Interviewer: The target is a bacterial phenylacetic acid degradation protein, and the site spans several strands and neighboring loops. We start from an 89-residue minibinder.

Target: MSDATAPQSGSADAAAVVQHLMERDAFSQWMGVEVLEAAVGRSVLRMPVRADMVNGFGTLHGGVLFAFADSAFAFSTNAGGFLSVAVDCSISFPVAVRPGDVLTATAVEQSTTNRLAFCEVNVTNQDAVTVGYFRGTVYRTTRPHVVGQAIGAA

Starting binder: SVTYNFYIEVNGVYVYAQMTFYKSKDKDGNEITMIKLRAFDANGDSDETEFTLDDLKEMLEAVKKDGLSALDALKALVTAALVLLAMRQ

The two are predicted to dock like this:
């Protein structure tokens, strides 16, 4: 039996967890990710596309789009306060993305059990056109994020 | 407690794992069966995850709805343990 307690459900607790995760996420910081919403099972992120994010053909590198969607996925699935680990992820790229676009990733847990969550991330551009569609499954562990001391202490 | 040792193929690689069943109590004092799954990497390092027998039933039902098998659920659990191990570094 674990003595660690998950944060009680609620947006305030989720926002604190996601803020802690974002503060330690150098890669999301490098991408210029902004957290617009954070709740248990949901996140909304924003990322302007920079010229240094392109592939050799001048469009957004698929790896960057994947990483952006993955951050939204991780925040939504971990916002409940327990470490949730990805066990499978996939993405499709229906529309090309270019420097100057501003992307929004909306992650939602579509269905859950006590240990699994199936999450979808819709990535849209400034015109609300879907430019990426991400699906992922996490396994939800009983290990709390080691953030209670850091979040409260700051 | 009872421990089962086995190998399972995950993405073309055989992974050694252990599944341990033991009795415990839930938060209401009801007797439950806990399951601990431990997976080992090629160097013999390992990590584990714990869940209840009811959790396993729910996971099996969820993967079946997605068109997956009980073996796929077991592979996901082993993958999760290996990811936890990798995160320790």
């Amino acid at each position: 039996m674990s003595d660690a307690t998950a944060p009680q459900s609620g947006s305030a607790d989720a926002a604190a967890v996601v803020q802690h995760l974002m503060e330690r996420d150098a890669f999301s910081q490098w991408m210029g990710v902004e957290v617009l919403e954070a709740a248990v099972g949901r996140s909304v992120l924003r990322m302007p596309v920079r010229a240094d994010m392109v592939n050799g053909f001048g469009t957004l590198h698929g790896g960057v789009l994947f990483a952006f969607a993955d951050s939204a996925f991780a925040f939504s699935t971990n916002a409940g306060g327990f470490l949730s680990v990805a066990v499978d992820c996939s993405i499709s790229f229906p529309v090309a993305v270019r420097p100057g676009d501003v992307l929004t990733a909306t992650a939602v847990e579509q269905s859950t059990t006590n240990r699994l969550a199936f999450c979808e991330v819709n990535v849209t551009n400034q015109d609300a056109v879907t430019v990426g569609y991400f699906r992922g499954t996490v396994y939800r562990t009983t290990r709390p994020h080691v953030v209670g001391q850091a979040i409260g202490a700051a | 407690s009872v421990t089962y040792n086995f190998y399972i193929e995950v993405n073309g690689v055989y992974v050694y794992a252990q599944m341990t069943f033991y009795k415990s109590k839930d938060k209401d004092g009801n007797e439950i069966t806990m399951i601990k799954l431990r997976a080992f990497d090629a160097n013999g390092d390992s990590d584990e995850t714990e869940f209840t027998l009811d959790d396993l039933k729910e996971m099996l039902e969820a993967v079946k709805k997605d068109g997956l098998s009980a073996l796929d659920a077991l592979k996901a659990l082993v993958t999760a343990a290996l990811v936890l191990l990798a995160m320790r570094q």

How are its mutants judged?

Designer: Structures and binding outcomes alike are computed, not measured. Each mutant is built on and compared with the reference, the best design so far.

Interviewer: Binder D47, on strand 4, forms a salt bridge with target R143, while M59, on helix 1, touches target R115, L116 and Y139. Is binding up, down or flat with D47Y/M59S?

Designer: Down, in the prediction, with no reliable pose. Losing either the charge pair or methionine's packing could explain it.

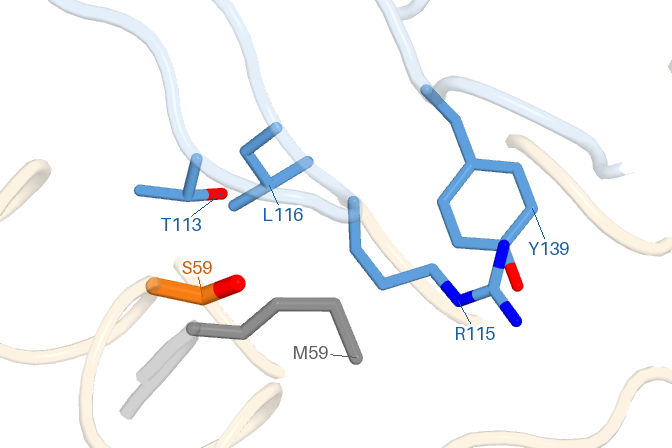
M59S beside target T113, R115, L116 and Y139, with the old side chain gray, the new one orange and target residues blue. In every panel, a dashed line is a polar contact in that particular model; a bond that most other predictions lack is treated as absent in the text.

Interviewer: On strand 4, T49 touches and hydrogen-bonds to target Y139; on helix 1, D66 meets target F118. Does T49V/D66E bind more tightly?

Designer: Yes, it is predicted to, and it becomes the reference. Both positions keep their partners, though the hydrogen bond goes. Binder E50 gains a backbone hydrogen bond to Y139, while M59 and A62 lose target Y139 and F118, respectively. Valine may suit the aromatic ring, or glutamate may reach better.

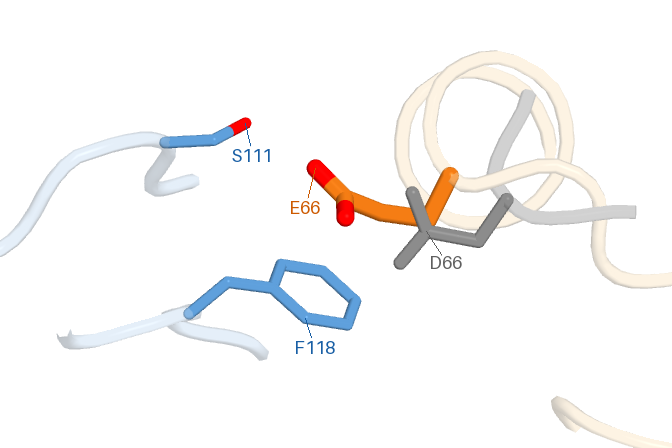
D66E beside target S111 and F118.

Interviewer: V49 rests against target Y139. D55, on helix 1, hydrogen-bonds to target N114 and forms a salt bridge with R115. Does V49I/D55E weaken or strengthen binding?

Designer: Neither; predicted binding is steady, so the reference stays. I49 still meets Y139, and E55 keeps the bridge, touching N114 without the hydrogen bond. Similar chemistry probably suffices.

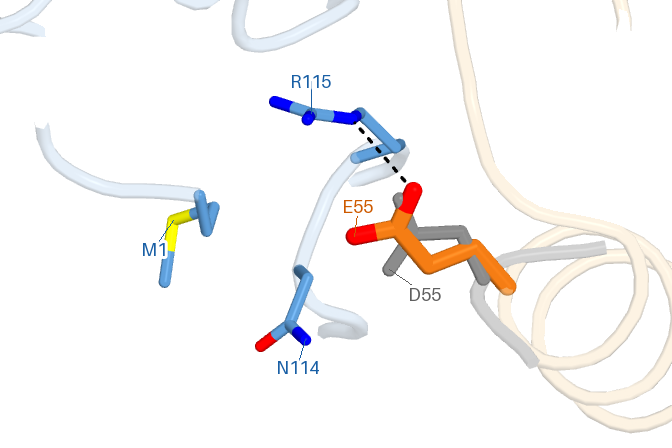
D55E beside target M1, N114 and R115.

Interviewer: On helix 2, L77 contacts target Y139, and L84 sits among target L83, V85, T141 and R143. Does L77Y/L84F improve recognition?

Designer: No, predicted recognition worsens sharply. No dependable pose emerges, so crowding by the rings is only a guess.

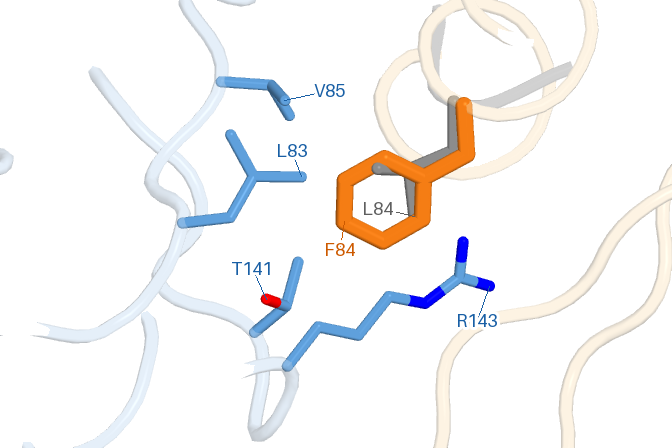
L84F laid onto the reference's pose, beside target L83, V85, T141 and R143.

Interviewer: A73, on helix 2, has no consistent target contact. With A73L, does the binder hold on any differently?

Designer: Yes, it is expected to hold better, and A73L carries forward. Leucine only grazes target L116, so the contacts hardly explain the gain.

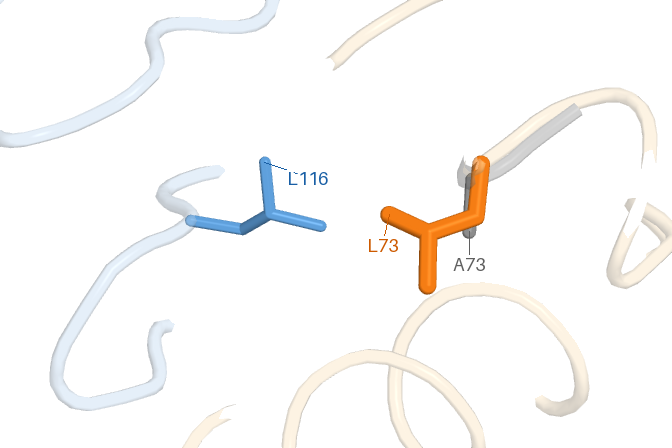
A73L beside target L116.

Interviewer: A80, on helix 2, lies against target Y139, and L84 against target L83, V85, T141 and R143. Up, down or flat for A80L/L84D?

Designer: Far down, as modelled, with no trustworthy pose. Leucine may crowd Y139, or aspartate may bury a charge where nonpolar packing was.

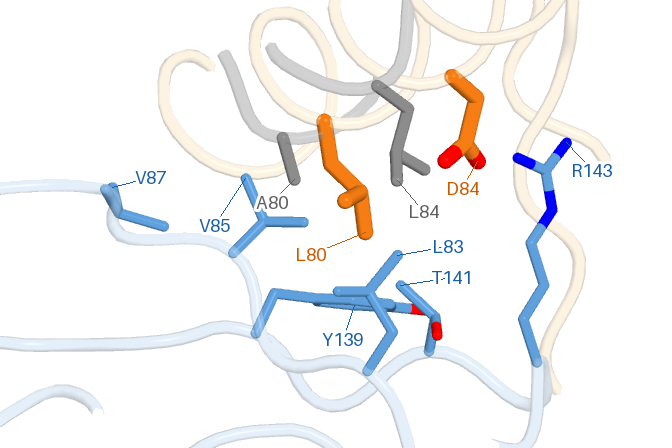
A80L/L84D beside target L83, V85, V87, Y139, T141 and R143.

Interviewer: D55 engages target N114 and R115, and A80 touches target Y139. Does D55L/A80G bind more tightly than the reference?

Designer: No, much less tightly by prediction, and its placement is uncertain. Leucine removes a charge, while glycine may loosen the helix.

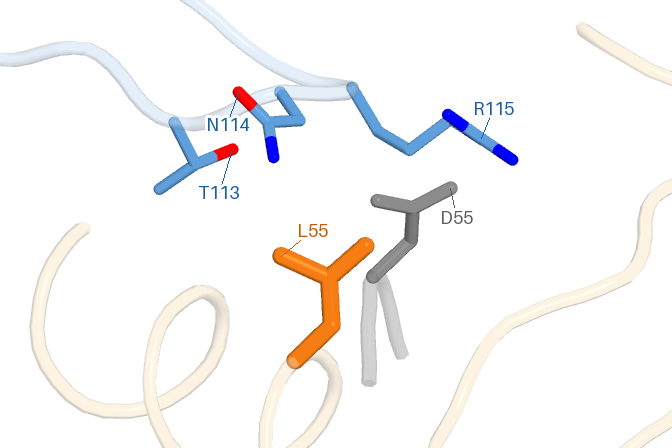
D55L beside target T113, N114 and R115.

Interviewer: Does A80F alone, replacing that alanine against target Y139, weaken or strengthen binding?

Designer: It greatly weakens predicted binding. The ring reaches target V85, A86, V87, V138 and Y139, and contacts form elsewhere, but binder L84 loses target R143. Bulk here probably disturbs a close fit, despite the added contacts.

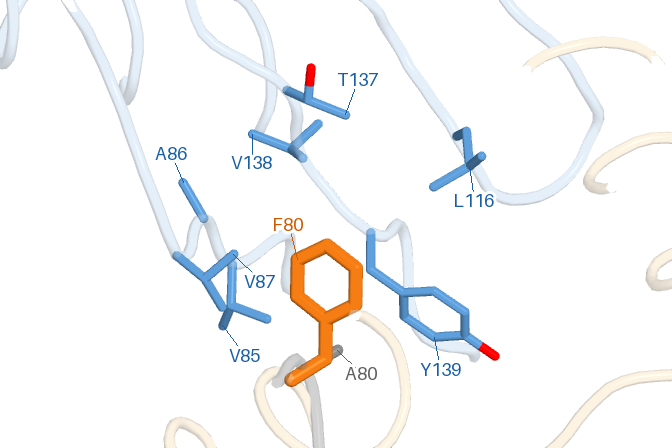
A80F beside target V85, A86, V87, L116, T137, V138 and Y139.

Interviewer: E58, on helix 1, touches target T113, and L73 brushes target L116. Does E58F/L73Y improve recognition?

Designer: No, computed recognition is far worse. Either ring might fit poorly, but without a credible pose the cause stays open.

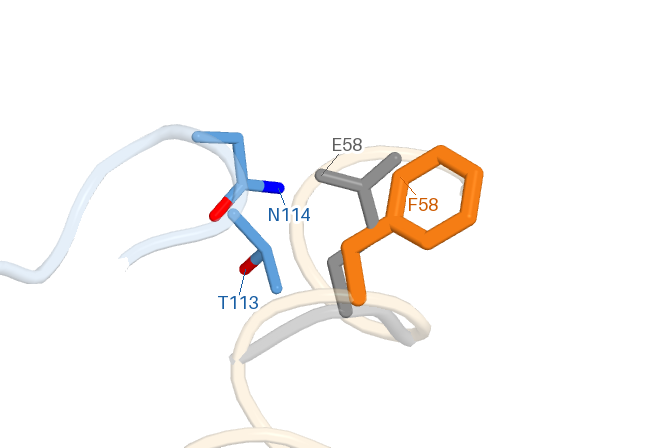
E58F beside target T113 and N114.

Interviewer: D55 pairs with target N114 and R115, and L77 meets target Y139. Does D55L/L77F change the binder's hold?

Designer: Yes, it loses much of its predicted hold. Both positions keep their neighbors, but the hydrogen bond and salt bridge at 55 disappear. Among other shifts, binder E50's backbone bond moves from target Y139 to R115, and T79 leaves target V87. Either substitution could be responsible.

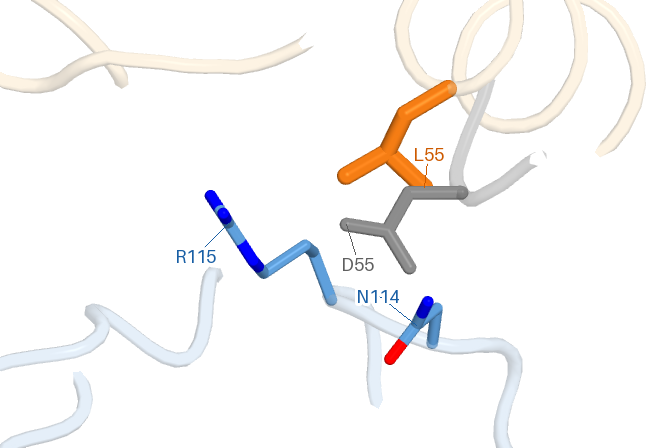
D55L, from D55L/L77F, beside target N114 and R115.

Interviewer: And D55L alone, replacing the aspartate bonded to target N114 and R115: up, down or flat?

Designer: Predicted binding is far down. Leucine touches both residues but makes neither polar bond, and binder E50 gains a backbone bond to R115. This substitution is enough for a large loss, suggesting that R115 needs an acidic partner.

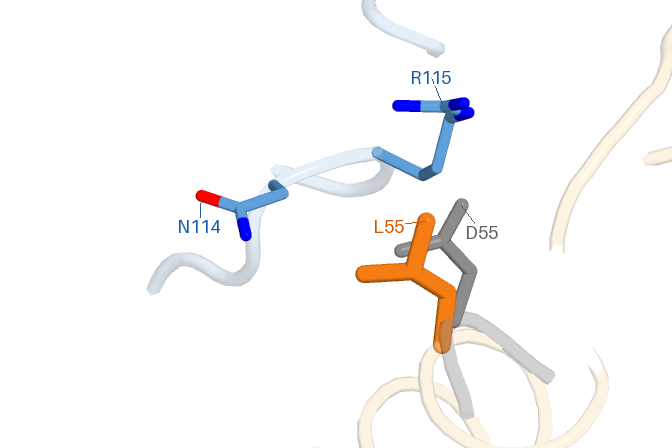
D55L alone beside target N114 and R115.

Interviewer: D55 has those same partners, while A76, on helix 2, just skims target V87. Does D55E/A76Y bind more tightly?

Designer: Yes, more tightly in the model, making it the reference. E55 retains the R115 salt bridge, and Y76 spreads across target V87, D88 and T137. Tyrosine plausibly fills open space, though neither substitution appears alone.

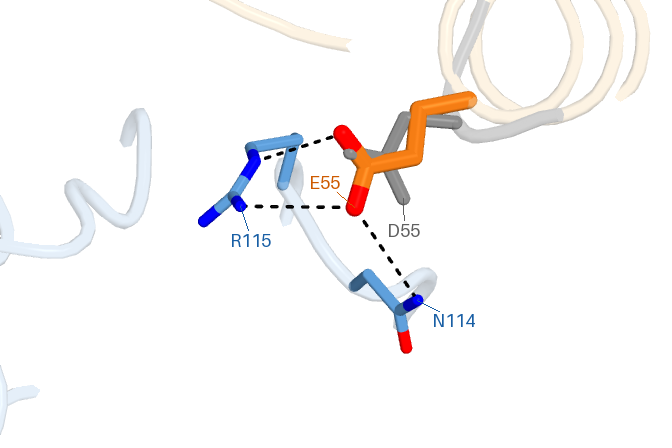
D55E beside target N114 and R115.

Interviewer: V49 leans on target Y139. Does V49W weaken or strengthen binding?

Designer: It weakens predicted binding severely. Tryptophan still touches Y139, but binder E48 loses its backbone bond to target R143, E50's switches from target Y139 to R115, and F51 leaves R115. The large ring probably displaces strand 4.

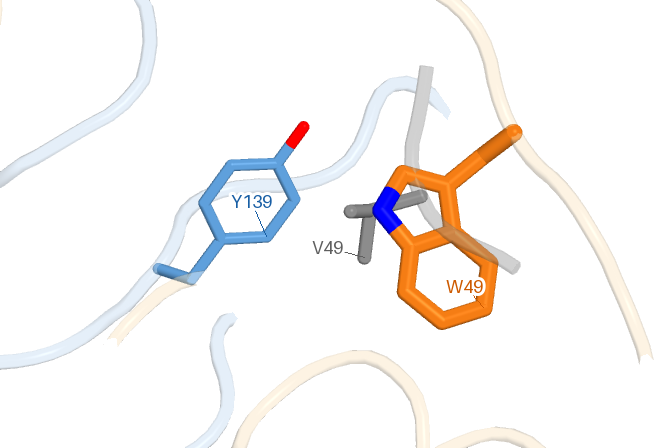
V49W beside target Y139.

Interviewer: D47 makes a salt bridge with target R143. Does D47L improve recognition?

Designer: No, predicted recognition is about the same, and the reference stays. L47 finds no stable partner, binder E48 and L84 also lose R143, and E50 gains a backbone bond to target R115. This bridge seems dispensable.

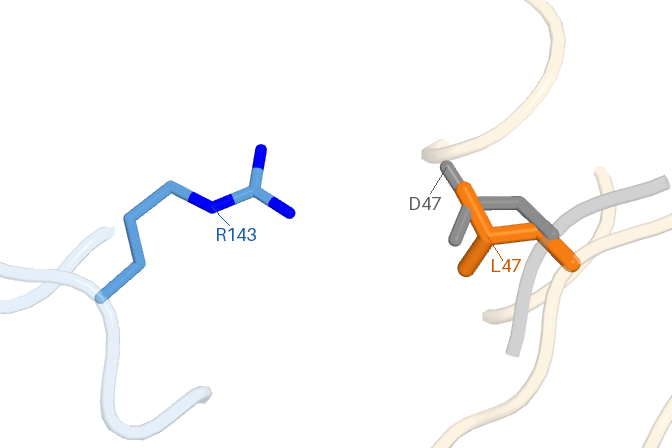
D47L beside target R143.

Interviewer: Binder M87, on helix 2, touches target L83. With M87I, does it hold on any differently?

Designer: Not really; the expected hold is as before, so methionine stays. Isoleucine also meets L83, suggesting either nonpolar side chain serves.

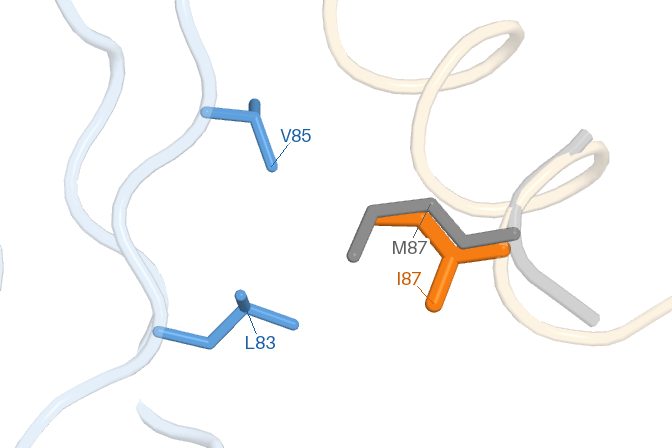
M87I beside target L83 and V85.

Interviewer: Which design ranks best overall?

Designer: The one carrying T49V/D55E/D66E/A73L/A76Y. Its predicted binding is far better than the start's, and its interface is confidently modelled.

Final binder: SVTYNFYIEVNGVYVYAQMTFYKSKDKDGNEITMIKLRAFDANGDSDEVEFTLDELKEMLEAVKKEGLSALDLLKYLVTAALVLLAMRQ

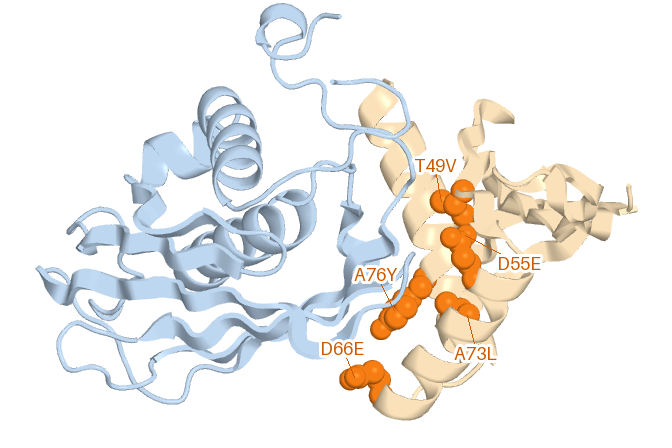
The final complex, target pale blue and binder pale orange, with side chains that differ from the start as orange spheres.

Interviewer: What does this target want from a binder?

Designer: The predictions favor nonpolar packing around target Y139, supplied by binder V49, M59, L77 and a small A80, with isoleucine apparently tolerated at 49. Alongside, binder E48 and E50 make backbone hydrogen bonds to target R143 and Y139.

On helix 1, they favor an acid at 55 facing target R115, and the best design has E66 against target F118, with a salt bridge to R135. On helix 2, they favor leucine at 73; the best design also lays Y76 over target V87, D88 and T137, and keeps L84 against target L83 and V85.

Binder positions 47 and 87 look more forgiving. The changes to avoid, by these predictions, are trading the acid at 55 for a nonpolar residue and putting large rings at 49 or 80. Substitutions at 58, 59, 77 and 84 also fare poorly, but they appear only in pairs, so their individual costs remain uncertain.